# Residue replacements in a nanobody against a ParB/Sulfiredoxin domain-containing protein

The target was a bacterial ParB/Sulfiredoxin domain-containing protein.

Target sequence: MNMPLEEVLKLETRLPLHLVEISPGLEEDIRQNGIREPIEIRIREDGSMIVWDGLHRLSIAKKIGLEYVPVILVPMY

Starting nanobody, numbered sequentially rather than by an antibody scheme: EVQLVESGGGLVQPGGSLRLSCAASGRTFSIIYMAWYRQAPGKGRELVAGIFVAGITDYADSVKGRFTISRDNAKNTLYLQMNSLRPEDTAVYYCVATLLRRDGRVIVINPNEGYWGQGTLVTVSS

Here is the predicted structure of the unmutated complex.
Amino acid sequence: MNMPLEEVLKLETRLPLHLVEISPGLEEDIRQNGIREPIEIRIREDGSMIVWDGLHRLSIAKKIGLEYVPVILVPMY
Amino acid sequence: EVQLVESGGGLVQPGGSLRLSCAASGRTFSIIYMAWYRQAPGKGRELVAGIFVAGITDYADSVKGRFTISRDNAKNTLYLQMNSLRPEDTAVYYCVATLLRRDGRVIVINPNEGYWGQGTLVTVSS
């Protein structure tokens, strides 16, 4: 599914997003082809969410100003 | 097992405001997503706004900046604040809720398999 980037950026992340270095190669691929591997968001039983995987893709999405990002929702356990 | 009851519809002038409510009851503990859909005469149902329990929201382009979806998780109540109403907003507004459902490793959100209320009519006219 696709989620608004501005809303995904409000979620807890497994690592602080500012510590994630952006690869120029990945950035160029995303500019040309979009995000092909969805960002993994894990959901706890209480409905709370954490970005588990895809922090480099998320950082690039923020840098280049995508409106939506593709995500998958996965149970925390 | 989940019942949804909408309220707050009515007749309002262009530029006016309404607040819709949707009370959820029954086995509500596994609701992870709620949304408002609308259906104008002669048209299909369309997404107006959706919200996850975690607070992620999404809006149809036609209502961005005018409508605000919100949820009170303790009361299991969904709200839609509708401002700057236009005649094009005239429709039956439906509340929908989806439960947490796995399909293998992933969670699936499908409003067509969710629980739906009976709808509340909003008419925007002079």

All structures and changes in binding described here were predicted, not measured.

## Candidate 1: Val53Asp/Ala54Ile/Arg102Met

The starting nanobody was the first template, meaning the best design so far. Its CDR2 residues Val53 and Ala54 touched target Gly47 and Met49 respectively, while Arg102 in CDR3 lay against target Pro75. With all three replaced, it was expected to be a much weaker binder. No reliable bound arrangement emerged, and no single replacement could be blamed.

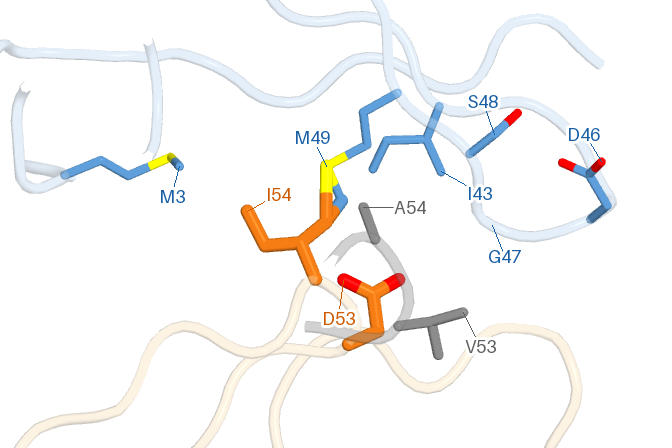
Ala54Ile and Val53Asp near target Met3, Ile43 and Asp46 to Met49, with old side chains gray, new ones orange and target residues blue. Each close-up shows one of several predicted models, with close polar atoms joined by dashes; the text goes by what most predictions agree on, which may be fewer bonds.

## Candidate 2: Phe52Asp

Phe52 in CDR2 nestled among target Met1, Met3, Met49 and Leu73. Aspartate here gave a far weaker predicted binder that could not be placed with confidence. A short, charged side chain was probably a poor substitute for a ring in such hydrophobic surroundings.

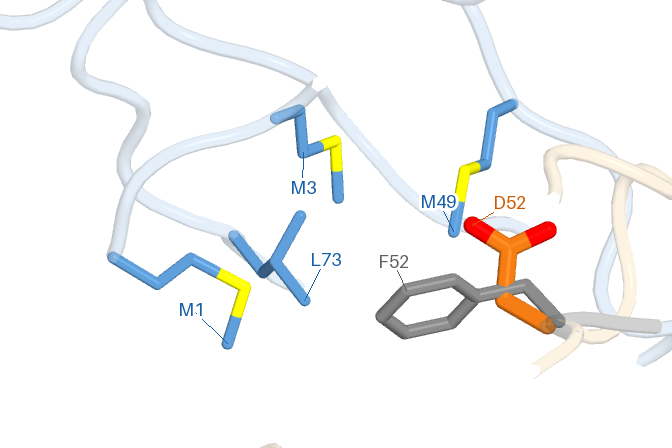
Phe52Asp laid onto the template's pose, among target Met1, Met3, Met49 and Leu73.

## Candidate 3: Val53Leu/Thr57Ser/Arg105Lys

In CDR2, Val53 touched target Gly47, and the Thr57 backbone hydrogen-bonded to target Glu7. Arg105 in CDR3 formed a salt bridge with target Glu40, touched target Val74 and sat near the like-charged target Arg42. This candidate was expected to bind about as well as the template, which stayed.

Leu53 and Ser57 preserved the old contacts. Lys105 only grazed target Pro75, while the binder's Arg102 left that proline for a salt bridge with target Glu45. Gains and losses may have balanced.

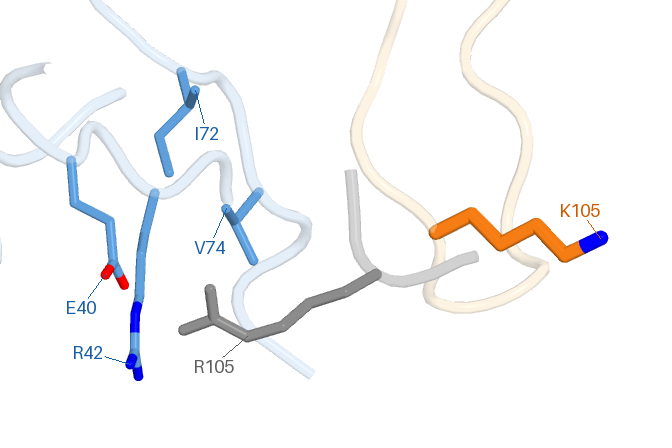
Arg105Lys beside target Glu40, Arg42, Ile72 and Val74.

## Candidate 4: Ile56Asp

Ile56 in CDR2 rested against target Met3, Glu7 and Leu11. The prediction for aspartate was a much weaker binder, with no dependable pose. The replacement likely sacrificed hydrophobic packing while bringing a negative charge close to that glutamate.

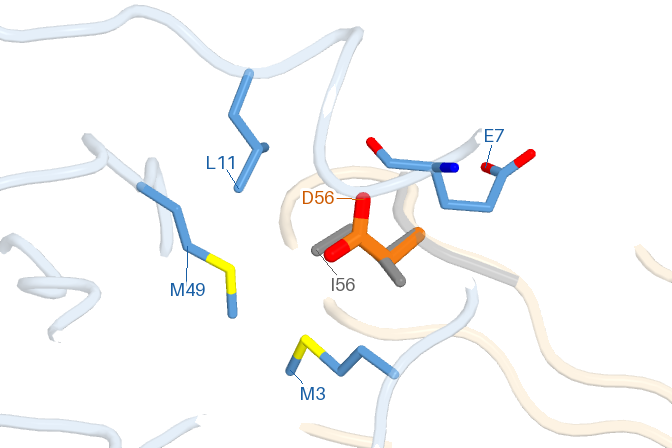
Ile56Asp laid onto the template's pose, with target Met3, Glu7, Leu11 and Met49.

## Candidate 5: Phe52Thr

Threonine replaced the binder's Phe52 ring amid target Met1, Met3, Met49 and Leu73. A far weaker binder was expected, and its placement was uncertain. Since threonine is neutral, charge alone could not explain both results at this position. Loss of hydrophobic bulk was the likelier common cause.

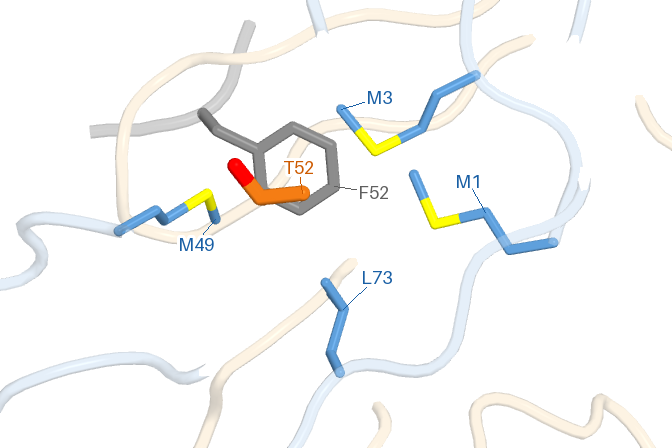
Phe52Thr among target Met1, Met3, Met49 and Leu73.

## Candidate 6: Arg105Ser

The binder's Arg105, which paired with target Glu40 and touched target Val74, became serine. This was expected to be a weaker binder, and no convincing complex was found. Candidate 3 had lost the same salt bridge without a net penalty, so length or positive charge may have mattered more, although its other replacements clouded the comparison.

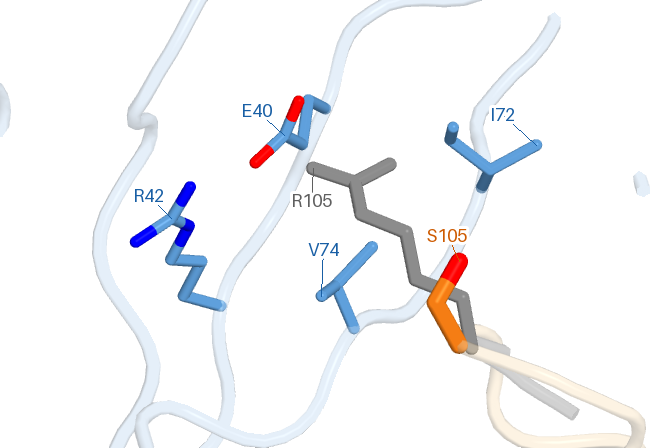
Arg105Ser beside target Glu40, Arg42, Ile72 and Val74.

## Candidate 7: Val53Lys

Lysine took the place of the binder's Val53, whose only partner was target Gly47. The candidate was expected to be a much stronger binder and became the template.

Lys53 kept that contact and also reached target Asp46. A long, positive side chain plausibly suited this acidic target loop, which includes Glu45. That fitted the mixed candidates, where leucine had accompanied no change and aspartate a large decline.

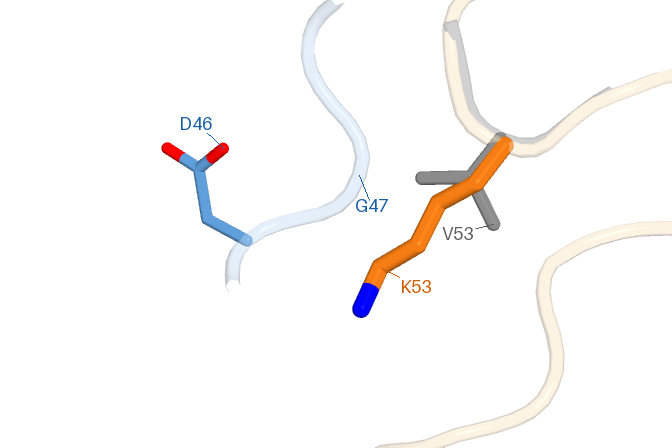
Val53Lys next to target Asp46 and Gly47.

## Candidate 8: Arg102Gln

Arg102 in CDR3, lying against target Pro75, became glutamine. Neither a stronger nor a weaker binder was predicted, so the template kept arginine. Gln102 made the same contact, suggesting that it did not require a charge.

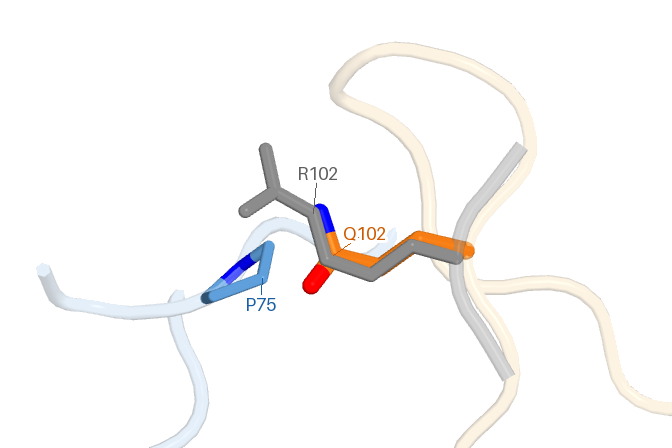
Arg102Gln next to target Pro75.

## Candidate 9: Ala54Asp

The binder's Ala54 touched target Met49. With aspartate there, the nanobody was expected to be a much weaker binder and had no trustworthy pose. A carboxylate is costly to strip of water, and the methionine probably offered little in return.

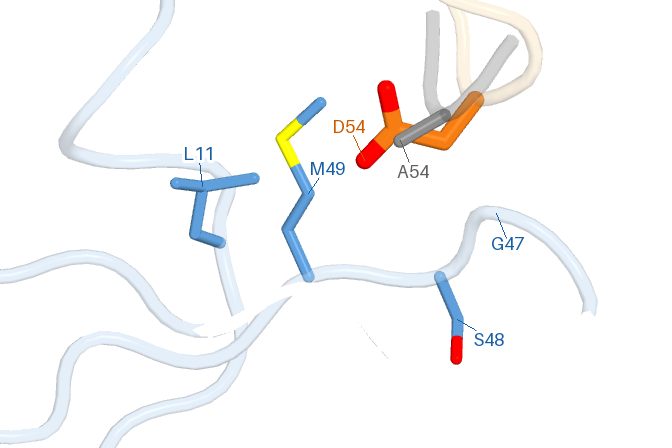
Ala54Asp near target Leu11, Gly47, Ser48 and Met49.

## Candidate 10: Arg102Lys

This replacement exchanged one positive binder residue for another beside target Pro75. Predicted binding was essentially unchanged, and the template stood. Lys102 still touched the proline. Elsewhere, the binder's Arg105 lost both its salt bridge to target Glu40 and its closeness to target Arg42, perhaps offsetting effects, and its Val106 left target Ile72.

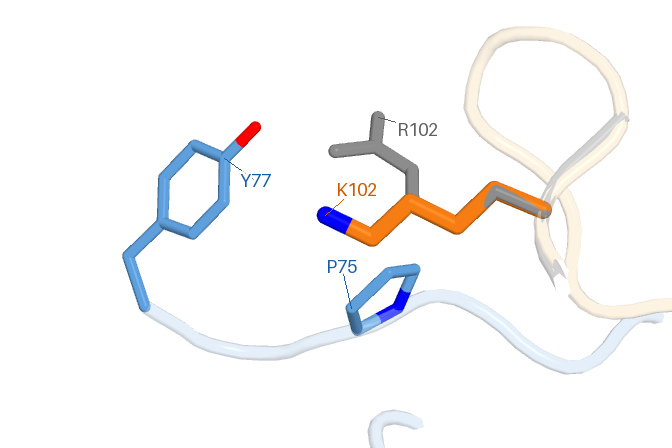
Arg102Lys near target Pro75 and Tyr77.

## Candidate 11: Thr57His

In the current template, Thr57 hydrogen-bonded to target Glu7 through both backbone and side chain. Histidine was expected to make a stronger binder and was carried forward. His57 retained both kinds of bond, and neighbouring Ile56 gained contact with target Met49. The loop may have settled more snugly, but the contacts at position 57 itself did not explain the gain.

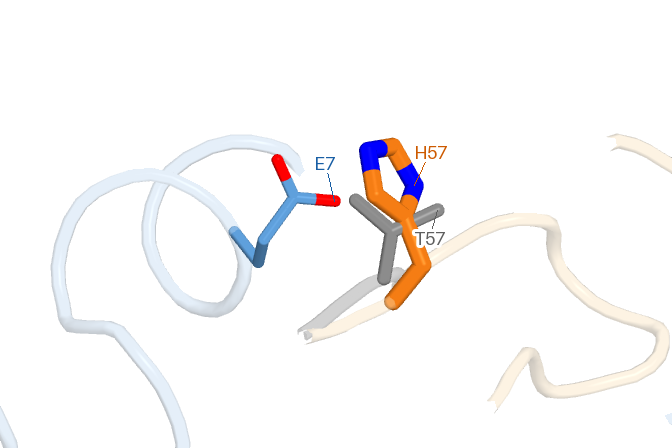
Thr57His next to target Glu7.

## Candidate 12: Ile107Asp

Ile107 in CDR3 lay against target Leu73 and Pro75, its backbone hydrogen-bonded to that of the leucine. Aspartate yielded a weaker predicted binder.

Asp107 had no lasting partner, and the binder's Val106 lost target Ile72. Binder residues Phe29, Leu100 and Arg102 picked up target Asp46, Ile43 and Glu45 respectively, but apparently could not make up for the lost packing and backbone pairing along the target strand.

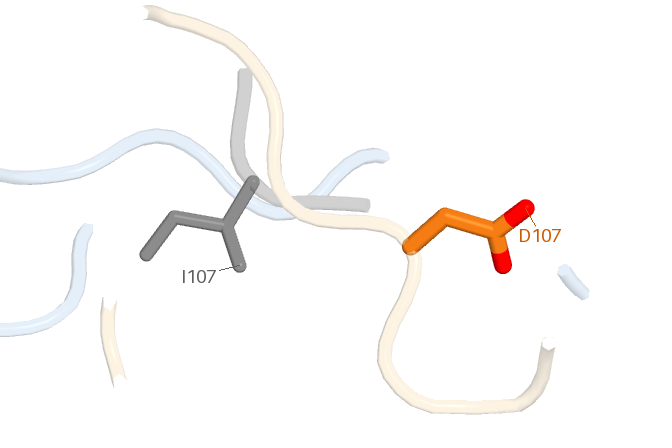
Ile107Asp with the old binder laid onto the new pose and no target residues drawn.

## Candidate 13: Phe29Ile/Phe52Asp/Ile56Ser

Phe29 in CDR1 had no consistent target contact, whereas the binder's Phe52 and Ile56 together covered target Met1, Met3, Glu7, Leu11, Met49 and Leu73. The combination was expected to be a far weaker binder, and its contacts could not be established. Phe52Asp alone had caused a large decline, so little could be inferred about the other replacements.

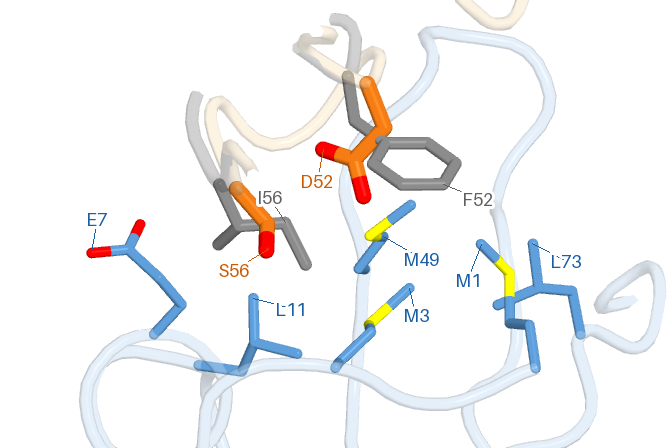
Phe52Asp and Ile56Ser laid onto the template's pose, with target Met1, Met3, Glu7, Leu11, Met49 and Leu73.

## Candidate 14: His57Thr/Asp103Gly/Gly104Ala

The binder's His57, hydrogen-bonded to target Glu7, reverted to threonine, alongside replacements at two CDR3 positions that had no stable target partner. A stronger binder was predicted, and all three entered the template.

Thr57 kept the bonds to target Glu7, while the backbones of Gly103 and Ala104 now hydrogen-bonded to target Tyr77. The binder's Leu100 and Ile109 gained target Pro75 and Met1, whereas its Ile32, Ile56 and Arg105 lost target Ile43, Met49 and Glu40 respectively. Shifting the flexible glycine may have let CDR3 turn toward the tyrosine, though no replacement was isolated.

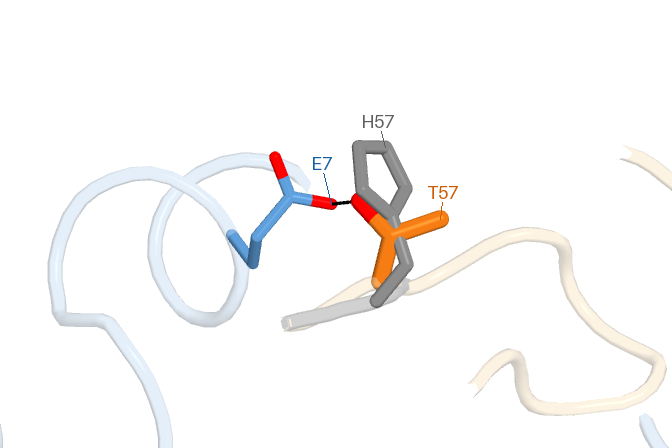
His57Thr next to target Glu7.

## Candidate 15: Ile56Pro

Proline replaced the binder's Ile56, which touched target Met3, Glu7 and Leu11. The result was expected to be a stronger binder and became the template.

Pro56 contacted target Met3, Leu11 and Met49. The binder's Ile32 and Ala54 gained target Ile43 and Ser48, while its Lys53 and Leu100 lost target Gly47 and Pro75. Unlike aspartate, proline kept the position nonpolar, and its ring may also have stiffened CDR2 in a suitable shape.

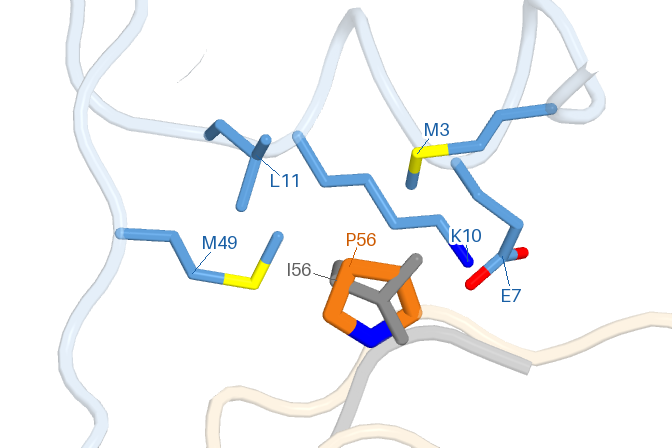
Ile56Pro among target Met3, Glu7, Lys10, Leu11 and Met49.

## Candidate 16: Ala54Leu/Ala104Val/Arg105Trp

In the template, Ala54 touched target Ser48 and Met49, the Ala104 backbone bonded to target Tyr77, and Arg105 brushed target Val74 and Pro75. Together, the replacements gave a weaker predicted binder and were not kept.

Leu54 lay against target Gly47 and Ser48, leaving the methionine. Val104 lost the tyrosine bond and merely skimmed target Pro75, and Trp105 added no contact. The binder's Lys53 also lost a hydrogen bond to the target Asp46 backbone, and its Ile109 left target Leu73. Extra bulk may have displaced the loops, but the responsible replacement remained unclear.

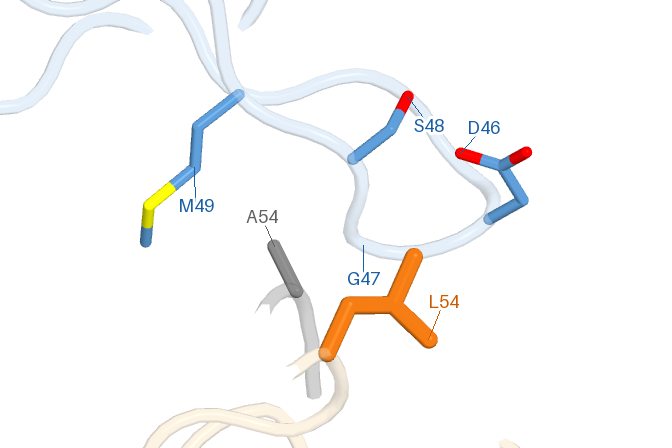
Ala54Leu near target Asp46, Gly47, Ser48 and Met49.

## The final design and what the target favored

Candidate 15 was the best overall. It differed from the starting nanobody by Val53Lys/Ile56Pro/Asp103Gly/Gly104Ala and was expected to be a much stronger binder.

Final sequence: EVQLVESGGGLVQPGGSLRLSCAASGRTFSIIYMAWYRQAPGKGRELVAGIFKAGPTDYADSVKGRFTISRDNAKNTLYLQMNSLRPEDTAVYYCVATLLRRGARVIVINPNEGYWGQGTLVTVSS

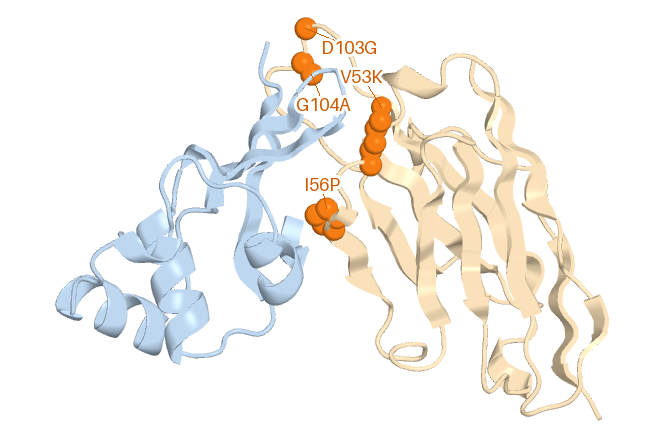
The final complex, with the target pale blue, the binder pale orange and side chains that differ from the start as orange spheres.

The predictions favored a nonpolar CDR2 surface over the target's methionine-rich patch: a large ring at binder position 52, a small alanine at 54 and proline at 56. Beside these, they favored lysine at 53, facing target Asp46. The binder's Asp58 and framework Lys64 also hydrogen-bonded to target Tyr68, but neither was varied.

In CDR3, the predictions favored hydrophobic Ile107 paired with the target strand at Leu73 and, as part of a joint replacement, Gly103 and Ala104 with their backbones bonded to target Tyr77. Binder position 102 accepted arginine, lysine or glutamine. The replacements to avoid, by these predictions, were aspartate at binder positions 52, 54, 56 or 107, threonine at 52, serine at 105, and bulkier side chains at 54, 104 and 105 together.